Antibody Fv design against an Actinomycetes helix-turn-helix domain-containing protein

Target sequence: MTTNPSDTDDEFLNSTQCEQLTGTPESTWRYWASIGKGPASFKLGRRRVWRKSAILAWIAEQEQAAS

Starting Fv, numbered sequentially along the heavy (H:) and light (L:) chains: VH: QVQLVQSGAEVKKPGSSVKVSCKASGGSINIDLLGWVRQAPGQGLEWVGSVVPNRDKTNYARKFQGRVTITADKSSNIAYMELTSLRFEDTAVYYCARIEPPGFGFGRPPSPDDMEVWGQGTTVTVSS VL: QSALTQPPSASGSPGQSVTISCTGTYNDLRENNPVSWYQQHAGKVPKLMIFEDSKRPSGVPDRFSGSKSGNTASLTVSGLQAEDEADYYCSSWDFDLVILVFGGGTKLTVL

Computed backbone of the complex, before any changes:
Amino acid sequence: MTTNPSDTDDEFLNSTQCEQLTGTPESTWRYWASIGKGPASFKLGRRRVWRKSAILAWIAEQEQAAS
Amino acid sequence: QVQLVQSGAEVKKPGSSVKVSCKASGGSINIDLLGWVRQAPGQGLEWVGSVVPNRDKTNYARKFQGRVTITADKSSNIAYMELTSLRFEDTAVYYCARIEPPGFGFGRPPSPDDMEVWGQGTTVTVSS
Amino acid sequence: QSALTQPPSASGSPGQSVTISCTGTYNDLRENNPVSWYQQHAGKVPKLMIFEDSKRPSGVPDRFSGSKSGNTASLTVSGLQAEDEADYYCSSWDFDLVILVFGGGTKLTVL
Repeated sequence: MTTNPSDTDDEFLNSTQCEQLTGTPESTWRYWASIGKGPASFKLGRRRVWRKSAILAWIAEQEQAAS
Repeated sequence: QVQLVQSGAEVKKPGSSVKVSCKASGGSINIDLLGWVRQAPGQGLEWVGSVVPNRDKTNYARKFQGRVTITADKSSNIAYMELTSLRFEDTAVYYCARIEPPGFGFGRPPSPDDMEVWGQGTTVTVSS
Repeated sequence: QSALTQPPSASGSPGQSVTISCTGTYNDLRENNPVSWYQQHAGKVPKLMIFEDSKRPSGVPDRFSGSKSGNTASLTVSGLQAEDEADYYCSSWDFDLVILVFGGGTKLTVL
């Protein structure tokens, strides 16, 4: 198994941080969550968060579908 | 150039039901959200509800809860809105619309053809 | 449930500027909720003119501009032309109820 140790770190981002990471407006992240679209999100306490790894995997799927 | 083409005008009696269709051509309805908006004569725009075709998720405005059913058939590229127990107040033009949030996607801005698209409207008249 | 308030009418002469307001009921728009604006000519389908408060879709002339300050969004039509005579609706997404909320509409008359 050749897992890189740096690949085990993950972050939980709020909608503003999702915008900072991707350039997609934070309101779009909230819209996607409201309709069940976009990268997977969940409630951590009262706040909605996205895993950075889920965002990046979702982006990779979009890139592949655009072939 | 995606187009949404709706079924023709309907005249219905109070207490009956109507089912309006919305067919996508030149593209798929299988994206974020397909919404239904109505407009009574001389009145403003009013949201009825929506379906997210990929997830079979529906949401209805409170006013229509229990009377509306919105569906999408991805294989035929047709969405439907059924409204039951019709009242005189349900007389309106009913629009379907493919809603996409601005800034959706990565890279280039969407072209006008890729943005929000509205059907031509279906007039439903409820009279005795 | 949210509500958006617009003046019922607005008017201007050709070449002038006119501004239509859209105000939320409970600071709805201050909480960074994006506003869209729709134009509807009599007997026609609504057309998206502004999204995300101030952005224009391709094909919409730059004489249509939007802004938002506090709980009030504004649509400004500059260089007013006869073809701008229409009804204008603001809208905003209710993220909790998963519905699109429309303002009551403003009839713009070109004198």

All structures and binding changes here are computed predictions, not measurements.

Round 1. Incorporating L:F95A is predicted to reduce affinity. In CDR-L3, L:Phe95 rests against Arg30, Tyr31 and Ser34 on a target helix, and with alanine no reliable pose emerges. A methyl group probably cannot cover the surface that the ring does. The starting Fv remains the working design.

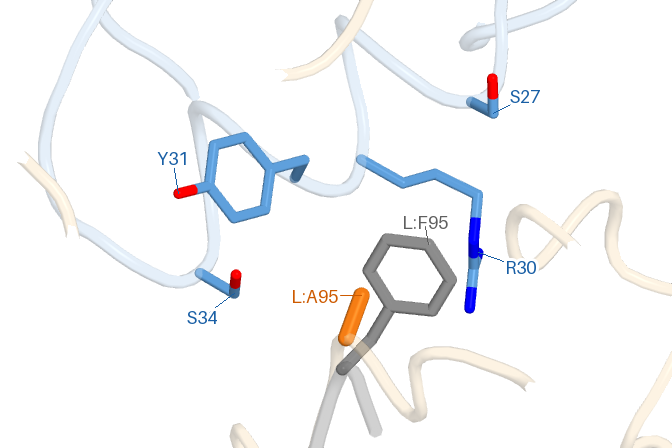
L:F95A beside target Arg30, Tyr31 and Ser34, with the old side chain gray, the new one orange and the target blue. Each close-up shows one of several predicted models, with close polar atoms joined by dashes; the description keeps to bonds found in a majority of the models.

Round 2. Due to H:F106P, L:P34V and L:F95P, the modelled interaction is undermined. Originally, H:Phe106 lies against target Trp58 and Ile59, and L:Pro34 against target Ser27. The variant cannot be placed with confidence. Losing two aromatic rings and moving prolines around the loops could each contribute. The mutations are dropped.

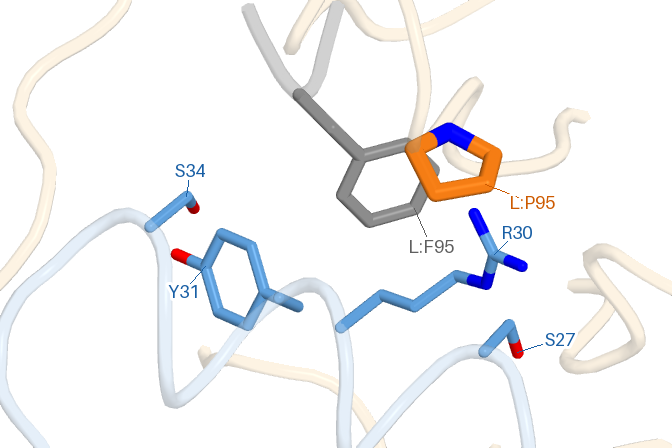
L:F95P beside target Arg30, Tyr31 and Ser34.

Round 3. Should H:N54S and L:N32F be made, predicted recognition of the target will continue essentially unaltered. H:Ser54 hydrogen-bonds to target Lys37, which the asparagine only touched. L:Phe32 keeps a backbone bond to target Arg30, but its nonpolar ring gives up the bond to Glu26. Elsewhere, H:Ile99 gains a backbone bond to target Tyr31 and L:Asn33 loses its bond to Arg30. Gains and losses seem to cancel, and neither mutation is kept.

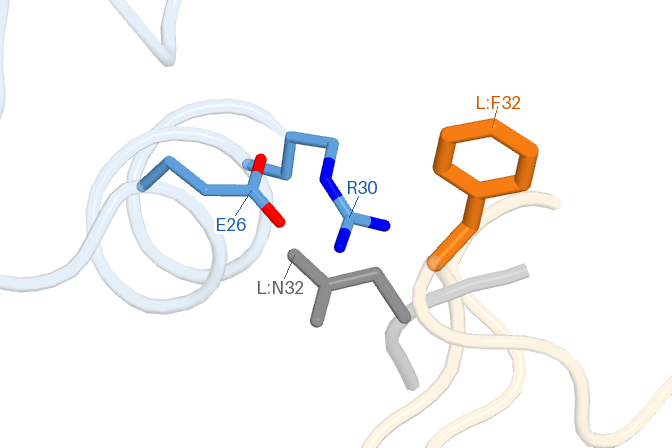
L:N32F beside target Glu26 and Arg30.

Round 4. Incorporating H:D32F, H:R55Y and L:F95Q is expected to lower affinity. Beforehand, H:Asp32 touches target Ile35 and H:Arg55 bonds to the backbone of target Gly36; afterwards, the pose is uncertain. Removing the L:Phe95 ring is again a suspect, though its effect cannot be separated from the others. The working design stands.

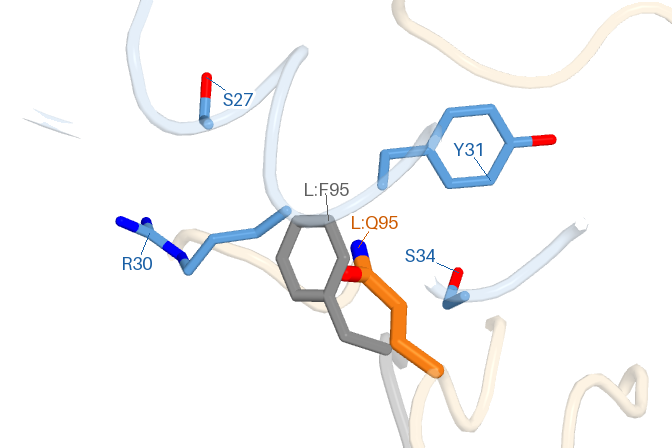
L:F95Q beside target Arg30, Tyr31 and Ser34.

Round 5. With H:K57L and H:P102A, the computed interaction is largely undisturbed. H:Leu57 still meets target Ile35 but cannot reproduce the lysine's bond to the Ser34 backbone. H:Ala102 only grazes target Thr28, where the proline made a backbone bond. Both bonds appear dispensable here, but the pair is not adopted.

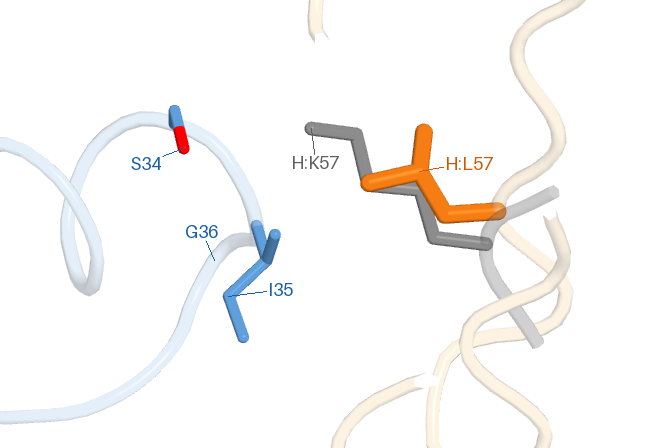
H:K57L beside target Ser34, Ile35 and Gly36.

Round 6. Should H:P101E, L:E31Y and L:F95Y be made, predicted recognition will improve. In CDR-H3, H:Glu101 retains the proline's contact with target Tyr31 but leaves Thr28. In CDR-L1, L:Tyr31 makes a backbone hydrogen bond to target Arg30, which the glutamate hardly reached. L:Tyr95 loses target Ser34 but stays against Arg30 and Tyr31, consistent with an aromatic ring suiting this spot. No single mutation can take the credit, and all three enter the working design.

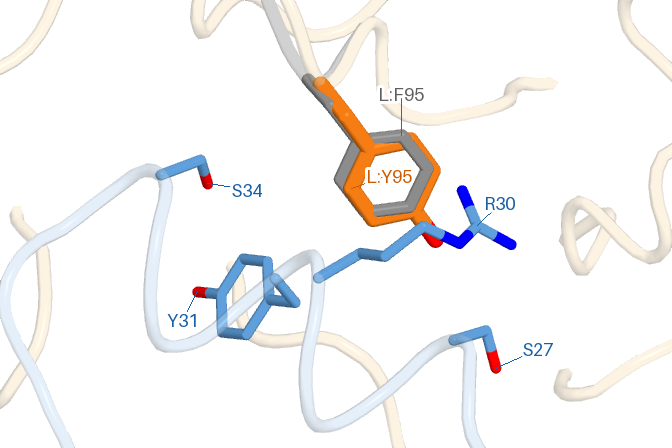
L:F95Y beside target Arg30, Tyr31 and Ser34.

Round 7. Incorporating L:N32K and L:W93L is predicted to cut affinity sharply. L:Asn32 now only brushes target Glu26, Ser27 and Arg30, whereas L:Trp93 packs against target Tyr31 and hydrogen-bonds to Ser34. The variant has no dependable pose. Leucine lacks both the broad ring and the donor of tryptophan, and a lysine near Arg30 may add repulsion. Both are discarded.

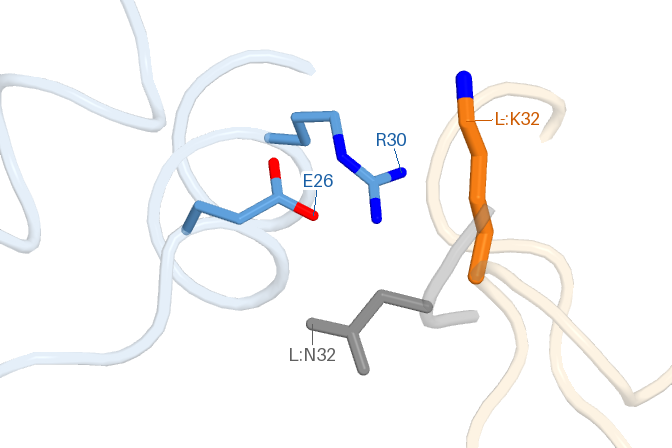
L:N32K beside target Glu26 and Arg30.

Round 8. Due to H:I31N and H:R55K, the modelled interaction is reinforced. In CDR-H1, H:Asn31 just reaches target Lys37, where the isoleucine had no steady contact. In CDR-H2, H:Lys55 preserves the arginine's bond to the target Gly36 backbone, with less packing. H:Phe104 also gains a backbone bond to target Thr24. A polar residue and a slimmer cation may suit the Gly36–Lys37 loop, though their separate effects are unknown. Both are carried forward.

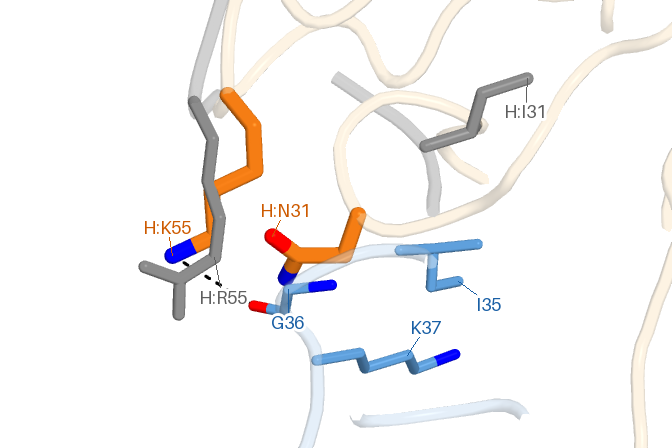
H:R55K and H:I31N beside target Ile35, Gly36 and Lys37.

Round 9. Should H:I99L be made, predicted recognition will stay about the same. The leucine loses the isoleucine's packing and backbone bond with target Tyr31, while H:Pro102 moves against that ring. Target Lys37 exchanges salt bridges with H:Asp32 and H:Glu100 for one with H:Glu101. The neighbors apparently compensate, and H:Ile99 stays.

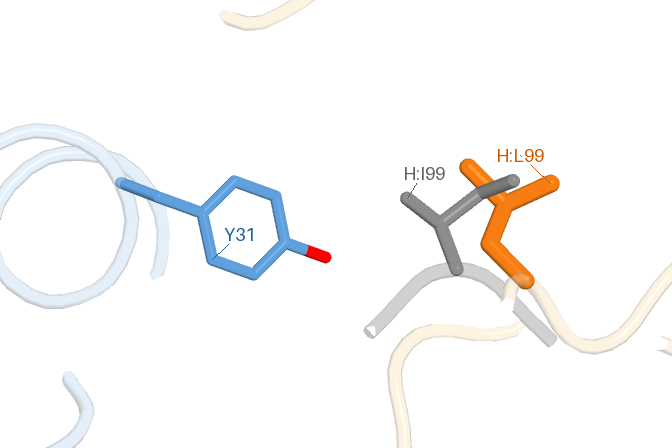
H:I99L beside target Tyr31.

Round 10. Incorporating H:V52I and L:D53V is expected to reduce affinity greatly. H:Ile52 presses on target Ile35 and Lys37, where the valine only skimmed Ile35. Light-chain position 53 makes no steady contact either way. Target Lys37 switches partners and H:Ile99 loses its bond to target Tyr31, but similar shifts were harmless in round 9, so the contacts do not explain the drop. Neither mutation is kept.

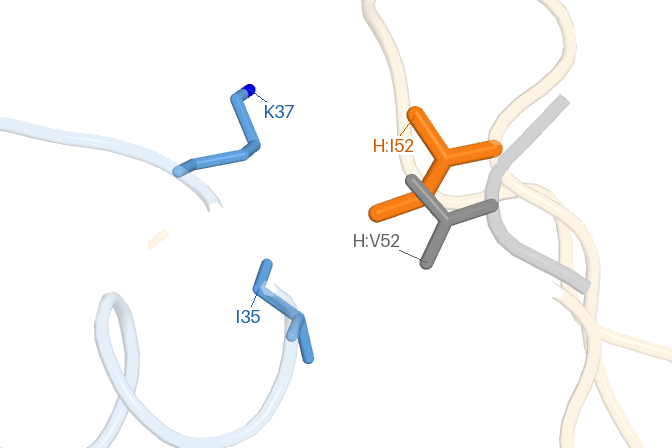
H:V52I beside target Ile35 and Lys37.

Round 11. Due to H:E100Y, the computed interaction is strengthened. The glutamate's salt bridge with target Lys37 disappears, and the tyrosine only lightly touches target Tyr31. Around it, H:Leu33 settles against target Tyr31, H:Val52 against Ile35, and H:Asn31 gains a backbone bond to Lys37. The benefit is probably indirect, with closer packing outweighing lost polar contacts, including those of H:Asp32, H:Lys55 and H:Ile99. H:Tyr100 joins the working design.

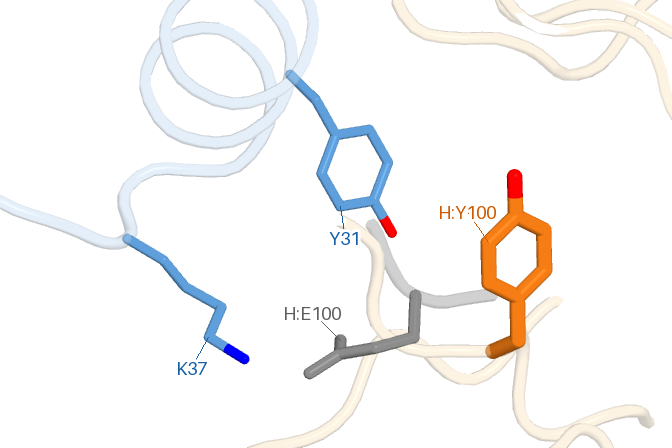
H:E100Y beside target Tyr31 and Lys37.

Round 12. Should H:N31D, H:K57H and H:P102Y be made, predicted recognition will deteriorate markedly. H:Asp31 keeps the backbone bond to target Lys37. H:His57 stays on target Ile35 and trades Gly36 packing for a bond to the Ser34 backbone. H:Tyr102 gains a backbone bond to target Thr28 but loses the proline's packing on Tyr31. The added bonds evidently do not ensure a better fit, and the cause is unclear. The set is dropped.

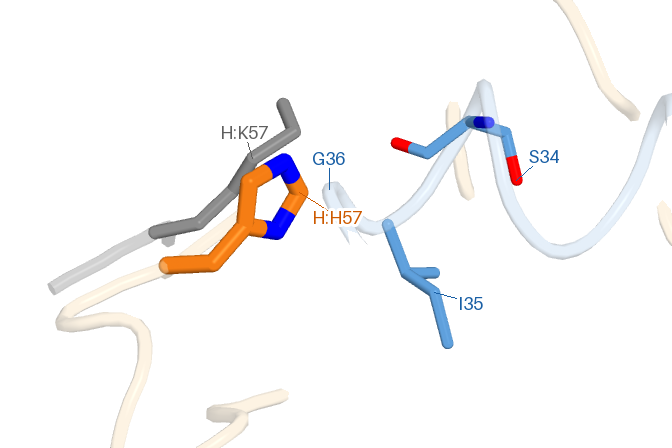
H:K57H beside target Ser34, Ile35 and Gly36.

Round 13. Incorporating H:R108D is predicted to weaken binding. Neither residue steadily contacts the target, yet H:Leu33 loses its packing on target Tyr31. The charge reversal may reshape CDR-H3, though the contacts offer little explanation. H:Arg108 is retained.

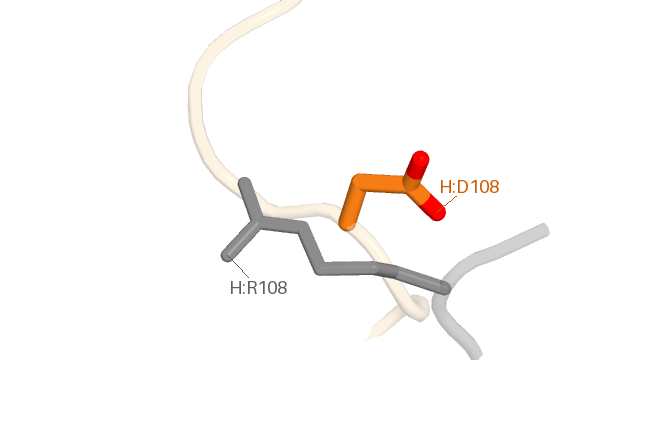
H:R108D, with no target residue close enough to show.

Round 14. With H:G103K, the modelled interaction holds roughly steady. The glycine grazes target Pro25 and Thr28, while the lysine finds no lasting partner. H:Glu101 gains packing on target Tyr31 and Lys37, and H:Phe104 on Trp58, perhaps offsetting packing lost by H:Leu33, H:Val52 and H:Pro102. The working design keeps glycine.

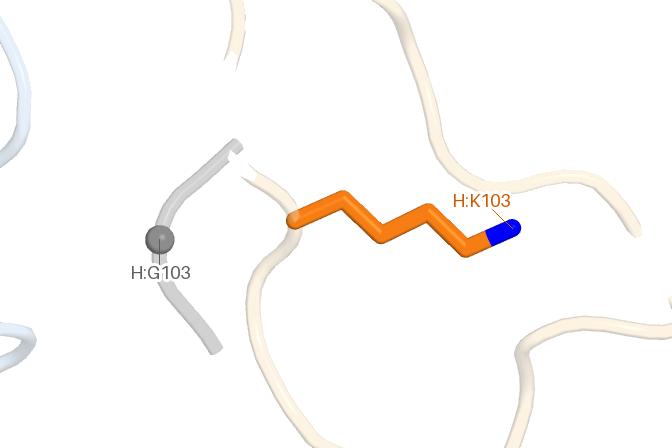
H:G103K, with the old binder overlaid on the new pose and no target residue close enough to show.

Round 15. Should H:K57Y, H:N59K and H:P102I be made, predicted recognition will fall steeply. Before mutation, H:Lys57 lies along target Ile35 and Gly36, H:Asn59 brushes Ser34, and H:Pro102 sits on Tyr31. No trustworthy pose results. As in round 12, bulkier residues occupy heavy-chain positions 57 and 102, so crowding is plausible but unproven. None is adopted.

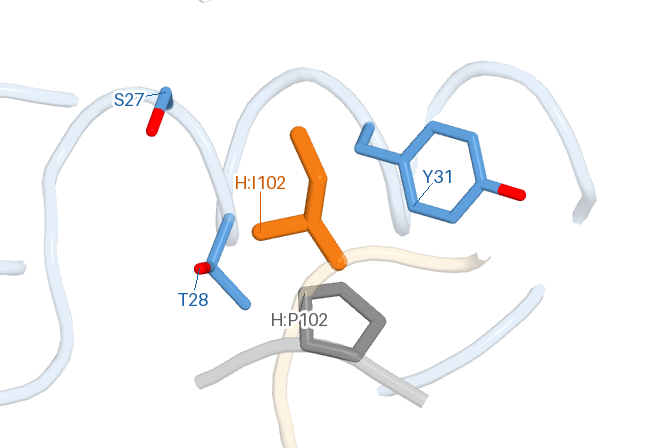
H:P102I beside target Ser27, Thr28 and Tyr31.

Round 16. Incorporating H:G103K and L:N32F is expected to reduce affinity substantially. H:Lys103 again has no steady contact, and L:Phe32 leans on target Glu26, a poor partner for a nonpolar ring. H:Phe104 and H:Phe106 gain packing, while H:Val52 and H:Lys55 lose theirs on target Ile35 and Gly36. Both mutations appeared in neutral variants earlier, so the combination, or the changed surroundings of L:Phe32, may be responsible. Both are discarded.

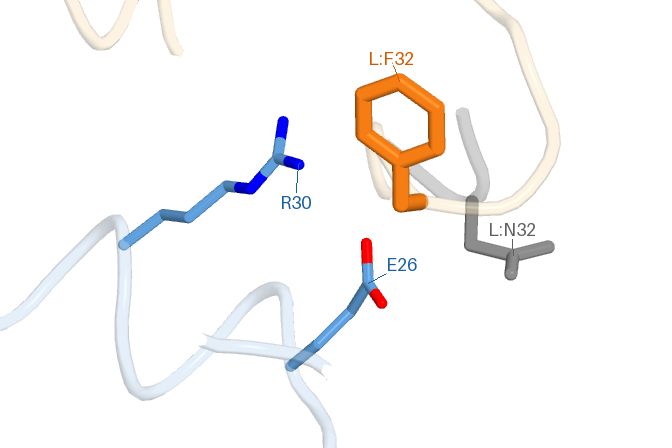
L:N32F beside target Glu26 and Arg30.

The best design is that of round 11, carrying H:I31N, H:R55K, H:E100Y, H:P101E, L:E31Y and L:F95Y. It is predicted to bind far better than the start, with a moderately confident interface.

Final sequence: VH: QVQLVQSGAEVKKPGSSVKVSCKASGGSINNDLLGWVRQAPGQGLEWVGSVVPNKDKTNYARKFQGRVTITADKSSNIAYMELTSLRFEDTAVYYCARIYEPGFGFGRPPSPDDMEVWGQGTTVTVSS VL: QSALTQPPSASGSPGQSVTISCTGTYNDLRYNNPVSWYQQHAGKVPKLMIFEDSKRPSGVPDRFSGSKSGNTASLTVSGLQAEDEADYYCSSWDYDLVILVFGGGTKLTVL

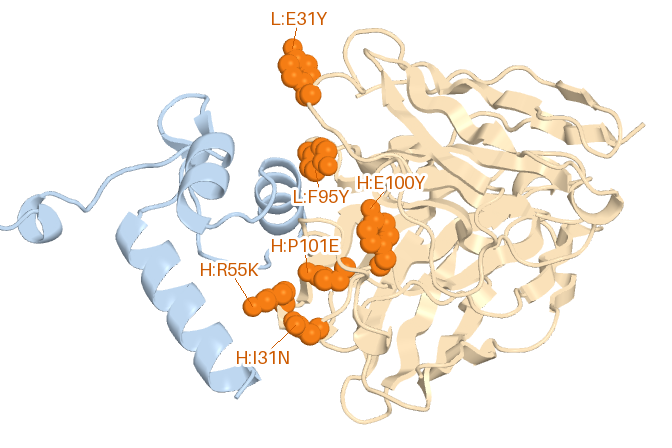
The final complex, with the target pale blue, the binder pale orange and the side chains that differ from the start as orange spheres.

The predictions favor a binder that covers the target helix around Tyr31 and Ile35 with aromatic and aliphatic side chains. Light-chain position 95 wants an aromatic ring against target Arg30 and Tyr31, while L:Trp93 combines packing with a hydrogen bond to Ser34. H:Leu33, H:Val52, H:Pro102, L:Pro34 and L:Val98 supply compact nonpolar contacts, and H:Lys55 and H:Lys57 lie along target Gly36.

Polar partners belong at the edges: L:Tyr31 and L:Asn33 bond to target Arg30, H:Asn31 bonds to Lys37, and H:Glu101 both bridges to Lys37 and hydrogen-bonds to Trp32. At heavy-chain position 100, tyrosine is favored over another acidic partner for Lys37.

The predictions argue against removing the ring at light-chain position 95 or making H:Arg108 acidic. Less certainly, because they occur only in combinations, they disfavor replacing L:Trp93 and enlarging heavy-chain positions 52, 57 and 102. Extra hydrogen bonds alone do not reliably improve predicted binding, and mutations tolerated in one setting may fail in another.